The surface this binder covers centres on two helices and the loop between them, where hydrophobic side chains lie beside acidic ones. It belongs to a ferric uptake regulator (Fur family) from candidate-phylum bacteria, and the binder is a 113-residue nanobody. All structures and outcomes here are computed, and none has been checked by experiment.

Target sequence: MNKESLYKNIRAQGGRVTKIRRELVRILTNLGCLISQADILIYLKEKNMFPNRSTVYRELRFLSENGIVIKNTIAGVNYYETPHDHHHHLVCLGCNSINKVEMPSHLGYQEKRIAKENKFYIRNHSLEFYGYCFSCQPRFITI

Starting nanobody: QVQLQESGGGLVQPGGSLRLSCAASGTVSFMRLAGWYRQAPGKERELVASIFSGGAAIYAESVEGRFTISRDNVKNTLYLQMNSLKPEDTAMYYCRDMYRKSWGQGTQVTVSS

This is the structural model for those sequences.
């Protein structure tokens, strides 16, 4: 969540806080939700930075492999968020929008029970609900 | 022909507020990655606020805490709420669809006593 905390993590993994890494951290810490590599590239171009796609991919891979960000694959697309971000989303099957949803922390009990019952260390989770946003419902849901 | 149309500009006193709107038209259903730029006379166009498809926003340092970008997906409209306006905010304000790389025509905001 904190930019300085993420800079420290980059340095602890033997990396440098380059210009592109600083901007990626800025994007990810200002968002409380998922962002795709494609949208990161679009935004960086709006900021007059012109990294190629392979550069952005390698930087995001560095951040995710070193636990600085979390990679989440939804419907075949890779998204990125900070480890402290909310991990619950609504995915519209009509327009492919993805929106954060806030939920009570009831999953905490289920998560602890699942871990105990399966002798499994849970590092994180992701919860996606698939359906149709208000705009798409007239095309897809008969009332 | 025009796919993005700004409105809501005007003359306002320092400390005042304005709300800009940007209506998307034609076959455009939703703005994916969008924002507001501004350009003061003799200066380069600058990105003021950006909104991502998930609703999160990023602001230029000069306006953070005073401006709020938002979007109404049902009306297909982008907004910029501008509070605590300063003479330095005087500029032509432009709506930007960053995904389709489209610009609006602009709306003038003038902050003077």
């Amino acid at each position: 969540m904190n930019k300085e905390s993420l800079y420290k993590n980059i340095r602890a993994q033997g990396g440098r806080v380059t210009k592109i890494r600083r901007e990626l951290v800025r994007i990810l810490t200002n968002l409380g939700c998922l962002i795709s590599q494609a949208d990161i590239l679009i935004y960086l171009k709006e900021k007059n930075m012109f990294p190629n796609r392979s550069t952005v991919y390698r930087e995001l891979r560095f951040l995710s492999e070193n636990g600085i960000v979390i990679k989440n694959t939804i419907a075949g697309v890779n998204y990125y968020e900070t480890p402290h971000d909310h991990h619950h989303h609504l995915v519209c099957l009509g327009c492919n929008s993805i929106n954060k949803v806030e939920m009570p922390s009831h999953l905490g009990y289920q998560e602890k029970r699942i871990a105990k019952e399966n002798k499994f260390y849970i590092r994180n989770h992701s919860l996606e609900f698939y359906g149709y946003c208000f705009s798409c419902q007239p095309r897809f849901i008969t009332i | 022909q025009v796919q993005l149309q700004e409105s809501g500009g005007g003359l306002v006193q320092p400390g005042g507020s304005l709300r800009l709107s940007c209506a998307a038209s034609g076959t455009v259903s939703f703005m994916r990655l969008a924002g507001w730029y501004r350009q003061a006379p003799g200066k380069e166009r600058e990105l003021v606020a950006s909104i991502f498809s998930g609703g999160a926003a990023i602001y230029a340092e000069s306006v953070e805490g005073r401006f709020t970008i938002s979007r109404d997906n049902v009306k297909n409209t982008l907004y910029l709420q501008m509070n605590s306006l300063k003479p330095e905010d005087t500029a032509m304000y432009y709506c930007r669809d960053m995904y389709r790389k489209s610009w609006g025509q602009g709306t003038q905001v003038t902050v003077s006593s």

Residues are numbered sequentially along each chain, not by an antibody scheme. Mutations are always in the binder, and each mutant is built on the running best, initially the starting nanobody.

## Mutant 1

Q: In CDR2, Phe52 rests on target Leu31, Ile35 and Tyr43, and Ile58 on target Ile27, Asn30 and Tyr43. Is p.Phe52Tyr + p.Ile58Val bad news for binding?

A: Yes, predicted binding is far worse, and no reliable pose emerges. Adding a hydroxyl or removing a methyl group could disturb the hydrophobic fit, but the two effects cannot be separated here.

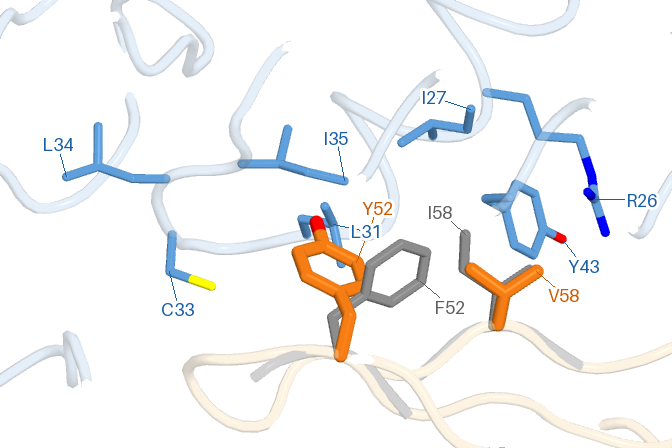
p.Phe52Tyr + p.Ile58Val is overlaid on the earlier pose near target Ile27, Leu31, Ile35 and Tyr43, with old side chains gray, new ones orange and target residues blue. Throughout, dashed lines are the polar contacts of just the one model drawn; the description keeps to bonds found in a majority of the models.

## Mutant 2

Q: Arg32 in CDR1 forms a salt bridge with target Asp39, while binder Ile58 meets target Ile27, Asn30 and Tyr43. Is p.Arg32His + p.Ile58Phe a stronger binder?

A: No, it is predicted to be much weaker and cannot be placed with confidence. Shorter, mostly neutral histidine may lose the salt bridge, or phenylalanine may be too bulky.

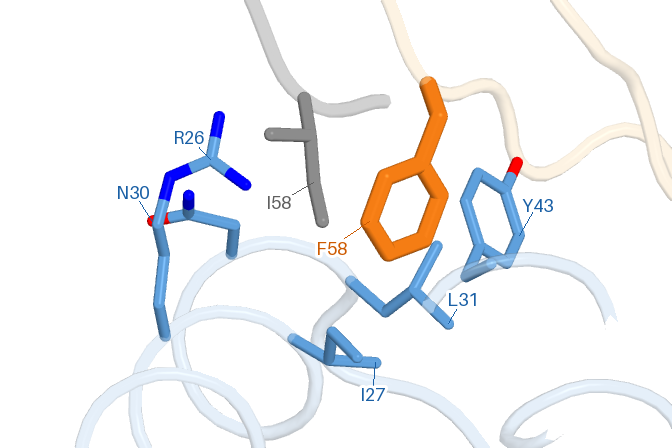
p.Ile58Phe is shown with target Ile27, Asn30 and Tyr43.

## Mutant 3

Q: p.Ile58Asp puts a charge where isoleucine touches target Ile27, Asn30 and Tyr43. How does binding compare with the running best?

A: It is predicted to be worse. Aspartate gains a salt bridge to target Arg26 and hydrogen bonds to target Asn30 and Tyr43, while binder Tyr37 and Tyr59 each lose a hydrogen bond. The polar gains apparently fail to repay the loss of hydrophobic packing.

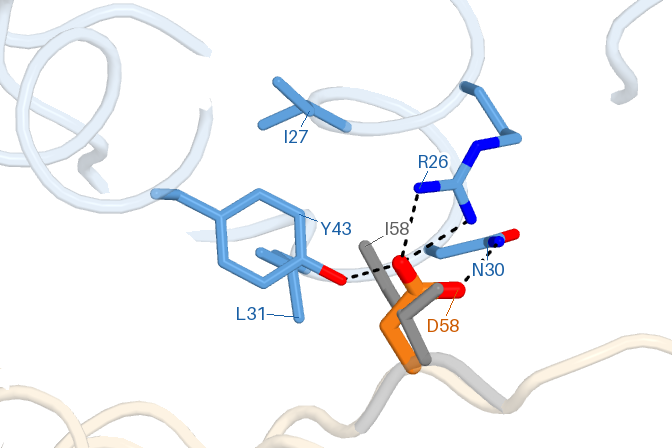
p.Ile58Asp is shown with target Arg26, Asn30 and Tyr43.

## Mutant 4

Q: Leu33 in CDR1 lies against target Ile42 and Tyr43, and binder Phe52 against target Leu31, Ile35 and Tyr43. Is p.Leu33Arg + p.Phe52Leu bad news?

A: Yes, modelled binding falls sharply, leaving no trustworthy pose. A charge among hydrophobic neighbours, the missing ring, or both could be responsible.

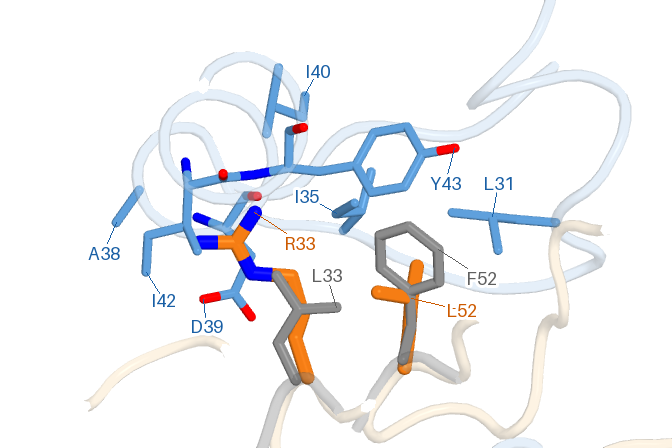
p.Leu33Arg + p.Phe52Leu is overlaid on the earlier pose near target Leu31, Ile35, Ile42 and Tyr43.

## Mutant 5

Q: Ala57 in CDR2 only grazes target Asn30 and Leu31. Is p.Ala57Asn a stronger binder?

A: No, it is predicted to bind about as well and is not kept. Asparagine merely brushes target Asn30, probably too peripheral a contact to matter. Elsewhere, binder Phe30 meets target Cys95 without evident benefit.

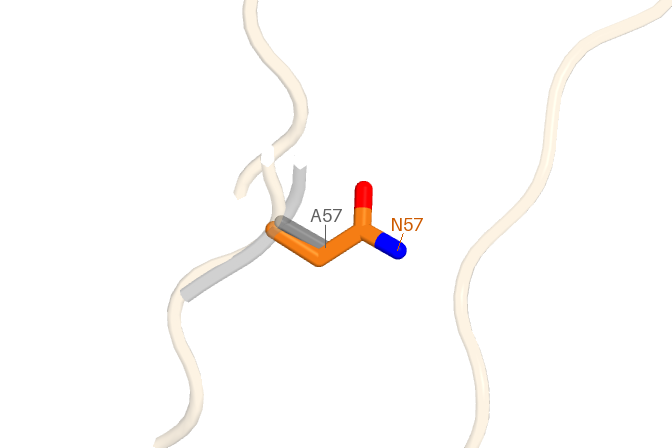
p.Ala57Asn is shown with no target residue near enough to draw.

## Mutant 6

Q: p.Phe52Met replaces the ring lying on target Leu31, Ile35 and Tyr43 with a flexible hydrophobic chain. How does binding compare with the running best?

A: It is computed to be far worse, with no dependable pose. This mutation stands alone, suggesting that the position needs phenylalanine's flat, rigid shape as well as its hydrophobicity.

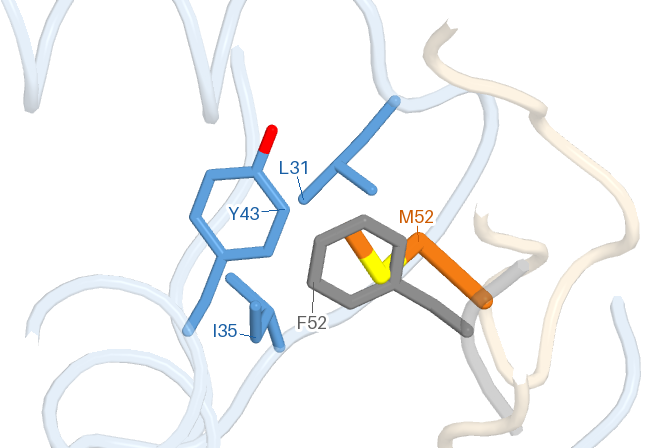
p.Phe52Met is shown with target Leu31, Ile35 and Tyr43.

## Mutant 7

Q: p.Phe52His offers a smaller, polar ring where phenylalanine meets target Leu31, Ile35 and Tyr43. Is that bad news?

A: Yes, predicted binding is worse. Histidine hydrogen-bonds to target Asp39 and the target Leu34 backbone but leaves target Tyr43. The pose shifts, and binder Arg96 loses its salt bridge with target Glu46. A polar ring seems a poorer anchor on this patch.

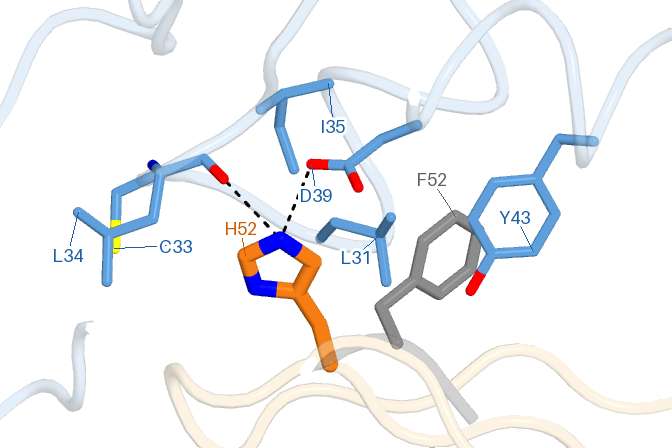
p.Phe52His is shown with target Leu31, Leu34, Asp39 and Tyr43.

## Mutant 8

Q: Gly54 in CDR2 scarcely reaches target Cys33, Ile98 and Asn99, while Met98 in CDR3 leans on target Glu46. Is p.Gly54Leu + p.Met98Phe a stronger binder?

A: Yes, it is predicted to be stronger and becomes the running best. Leucine settles against target Leu34 and Ile98, and phenylalanine stays on target Glu46. Binder Ser53 gains hydrogen bonds to target Asp39, though binder Tyr59 loses its backbone bond to target Arg26. Added hydrophobic contact plausibly helps, but neither mutation can be credited alone.

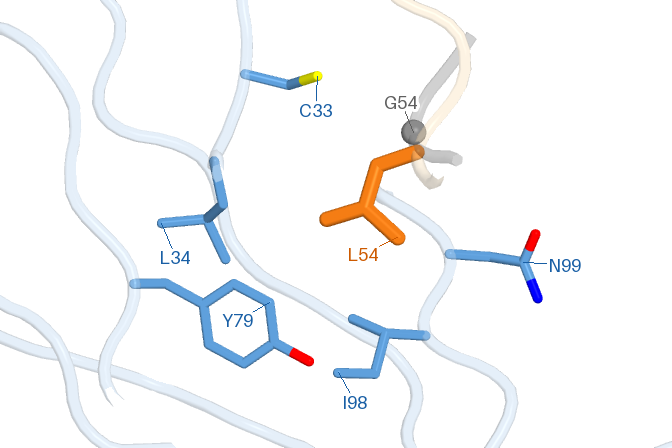
p.Gly54Leu is shown with target Leu34, Tyr79 and Ile98.

## Mutant 9

Q: Binder Leu33 now touches target Asp39 and Ile42, and Ala56 in CDR2 sits on target Leu31. Following p.Leu33Tyr + p.Ala56Asp, how does binding compare with the running best?

A: It is predicted to be far worse, and the pose is unresolved. Aspartate beside a leucine may be costly to strip of water, and the larger, polar tyrosine may add to the penalty.

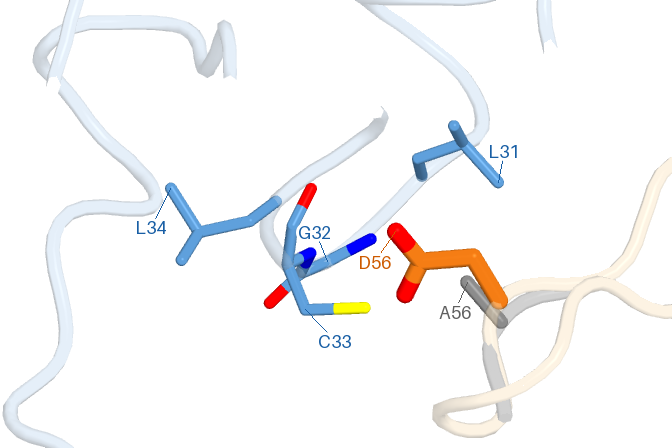
p.Ala56Asp is overlaid on the earlier pose near target Leu31, Gly32 and Cys33.

## Mutant 10

Q: p.Leu33Phe puts a nonpolar ring where leucine touches target Asp39 and Ile42. Is it bad news for binding?

A: No, the prediction is neither good nor bad, so leucine stays. The ring keeps both contacts and adds target Tyr43, while binder Ser53 loses its backbone bond to target Asp39. There appears to be room for extra bulk but little reward.

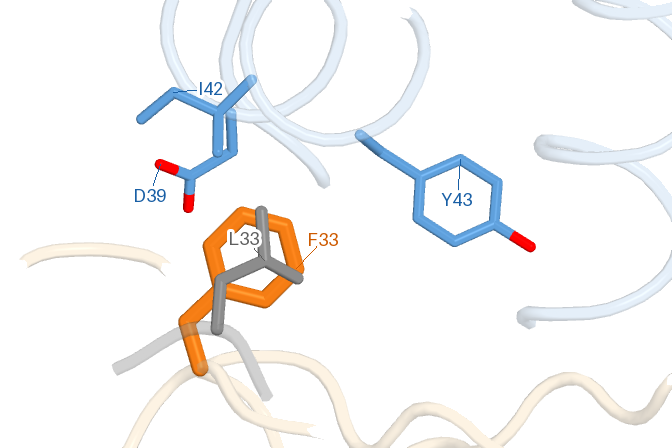
p.Leu33Phe is shown with target Asp39, Ile42 and Tyr43.

## Mutant 11

Q: p.Ala56Gly removes the methyl group from a residue resting on target Leu31. Is this a stronger binder?

A: Yes, it is modelled as stronger and becomes the running best. Glycine only skims target Leu31 and Cys33, and binder Ser53 loses its backbone bond to target Asp39, so the contacts do not explain the gain. Glycine's backbone freedom may let CDR2 sit more comfortably.

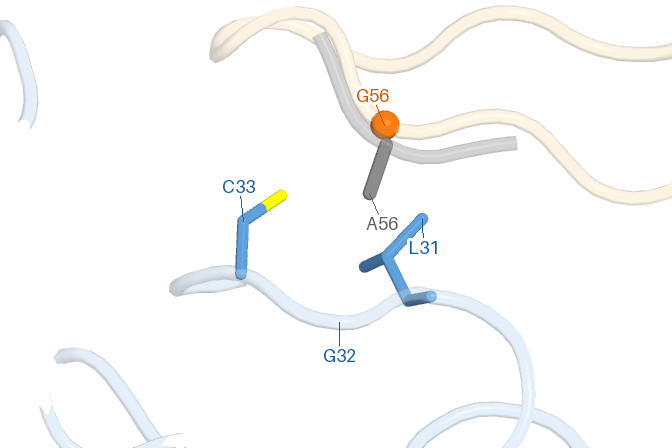
p.Ala56Gly is shown with target Leu31, Gly32 and Cys33.

## Mutant 12

Q: Binder Leu33 contacts target Asp39 and Ile42, and binder Ile58 contacts target Ile27, Asn30 and Tyr43. Following p.Leu33Ile + p.Ile58Leu, how does binding compare with the running best?

A: Predicted binding is comparable, and the pair is not adopted. Both positions keep their partners, and binder Leu58 adds target Leu31, though binder Tyr99 loses hold of target Asp39 and Ile42. Preserving size and hydrophobicity probably makes these swaps tolerable.

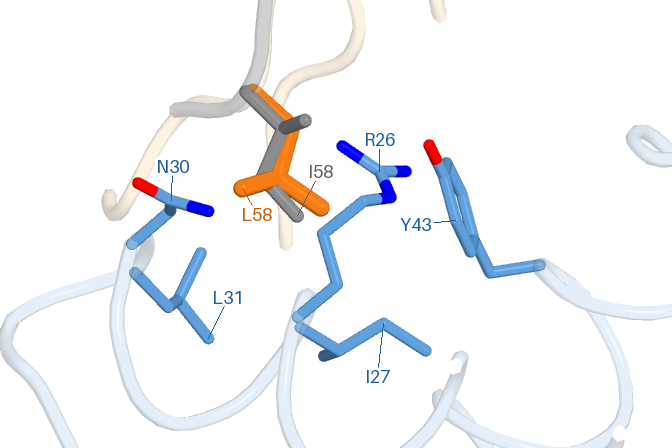
p.Ile58Leu is shown with target Ile27, Asn30, Leu31 and Tyr43.

## Mutant 13

Q: p.Phe52Asp trades the ring on target Leu31, Ile35 and Tyr43 for a short acid. Is that bad news?

A: Yes, computed binding is worse. Aspartate hydrogen-bonds to the backbone of target Gly32 and Cys33, abandoning target Ile35 and Tyr43. The pose shifts and binder Leu33 and Ser50 lose their packing, again suggesting that phenylalanine holds the interface in position.

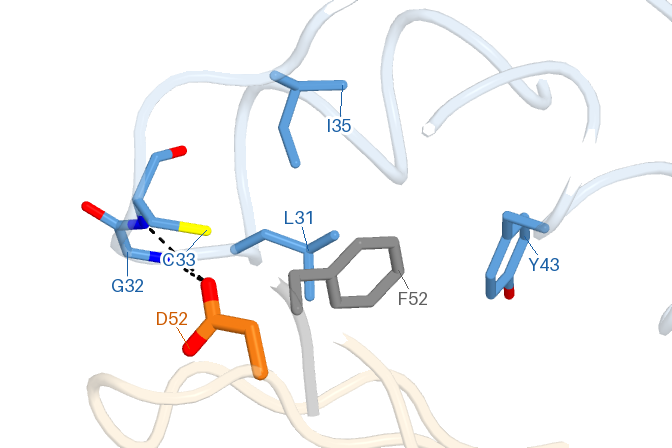
p.Phe52Asp is shown with target Gly32, Cys33, Ile35 and Tyr43.

## Mutant 14

Q: Binder Leu33 lies against target Asp39 and Ile42. Does p.Leu33Tyr alone make a stronger binder?

A: No, it is predicted to be weaker. Tyrosine keeps both contacts and even hydrogen-bonds to the backbone of target Asp39. Since phenylalanine is tolerated here in Mutant 10, burying the hydroxyl may cost more than its bond returns.

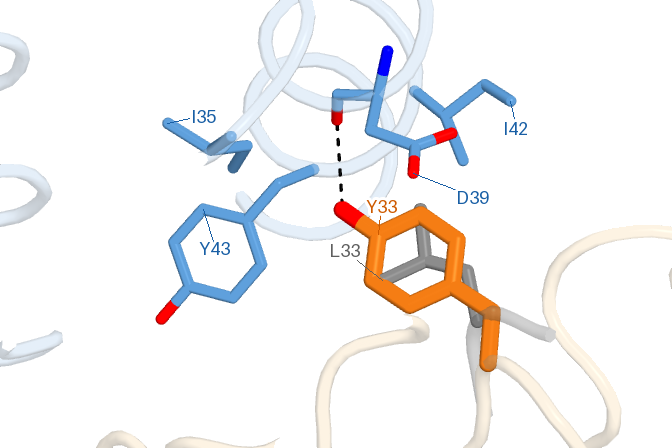
p.Leu33Tyr is shown with target Asp39, Ile42 and Tyr43.

## Mutant 15

Q: Tyr99 in CDR3 hydrogen-bonds to target Asp39 and rests on target Ile42. Following p.Tyr99Phe, how does binding compare with the running best?

A: It is predicted to be similar, and tyrosine stays. The ring still meets target Ile42 without the hydrogen bond, which suggests that the hydroxyl contributes little.

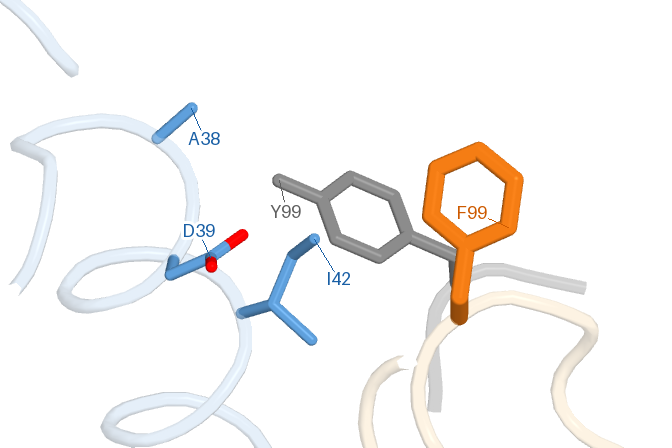
p.Tyr99Phe is shown with target Ala38, Asp39 and Ile42.

## Mutant 16

Q: Binder Phe52 covers target Leu31, Ile35 and Tyr43, and binder Tyr99 engages target Asp39 and Ile42. Is p.Phe52Tyr + p.Tyr99Asp bad news?

A: Yes, modelled binding is worse. The new tyrosine hydrogen-bonds to target Asp39 and the target Leu34 backbone but, like histidine, gives up target Tyr43. The aspartate hardly reaches target Ile42 and brings negative charge toward an acidic helix. Either change could explain the decline.

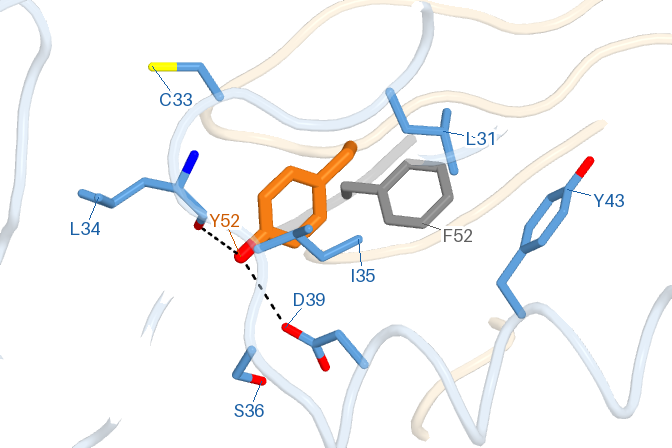
p.Phe52Tyr is shown with target Leu34, Ile35, Asp39 and Tyr43.

## Mutant 17

Q: Binder Leu33 touches target Asp39 and Ile42, and binder Phe98 touches target Glu46. Is p.Leu33Phe + p.Phe98Tyr a stronger binder?

A: No, it is expected to bind about as well and is not kept. Phenylalanine again adds target Tyr43, while tyrosine stays on target Glu46. Its hydroxyl finds no bonding partner on the target, which may be why little changes.

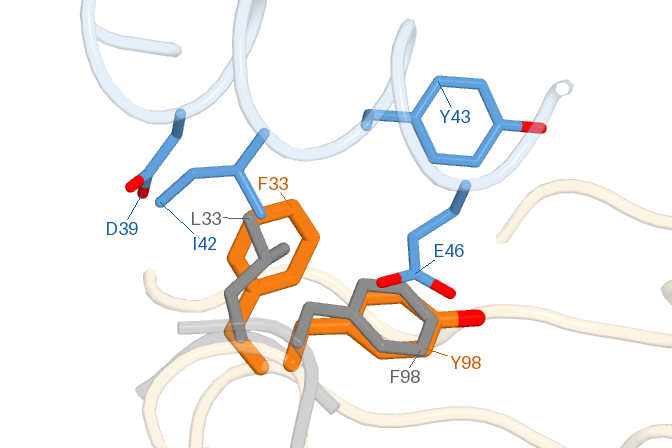
p.Leu33Phe + p.Phe98Tyr is shown with target Asp39, Ile42, Tyr43 and Glu46.

## The resulting design

The overall best is Mutant 11, carrying p.Gly54Leu + p.Ala56Gly + p.Met98Phe. It is predicted to bind far better than the starting nanobody, although confidence in its modelled interface is only moderate.

Final sequence: QVQLQESGGGLVQPGGSLRLSCAASGTVSFMRLAGWYRQAPGKERELVASIFSLGGAIYAESVEGRFTISRDNVKNTLYLQMNSLKPEDTAMYYCRDFYRKSWGQGTQVTVSS

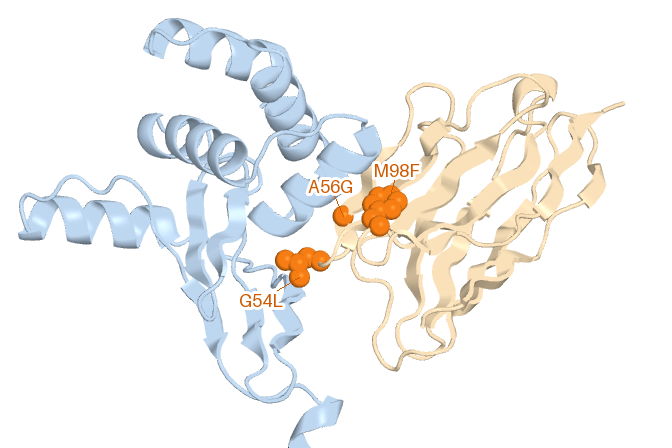
The whole final complex is shown with the target pale blue, the binder pale orange and side chains that differ from the start as orange spheres.

## What this target wants

The predictions favor a hydrophobic CDR2. Its clearest anchor is Phe52, lying on target Leu31, Ile35 and Tyr43, and every mutant that replaces it fares worse. Binder position 58 suits isoleucine, or apparently leucine, against target Ile27, Asn30 and Tyr43, and position 56 does best as glycine. Binder Leu54 and Phe98 are favored as a pair, the first ending up against target Leu34 and Tyr79, the second against target Glu46.

Along the acidic helix, binder position 33 suits a nonpolar side chain, and binder position 99 accepts either tyrosine or phenylalanine over target Ile42. Polar contacts complete the modelled interface: framework Tyr37 and CDR3 Arg96 hold target Glu46, and binder Ser53 hydrogen-bonds to target Asp39.

The predictions disfavor polar or flexible replacements at binder position 52, aspartate at 58 and tyrosine at 33. Arginine at 33 and aspartate at 56 or 99 are also suspect, though seen only alongside other mutations. On this surface, trading hydrophobic packing for new hydrogen bonds or a salt bridge is not predicted to pay.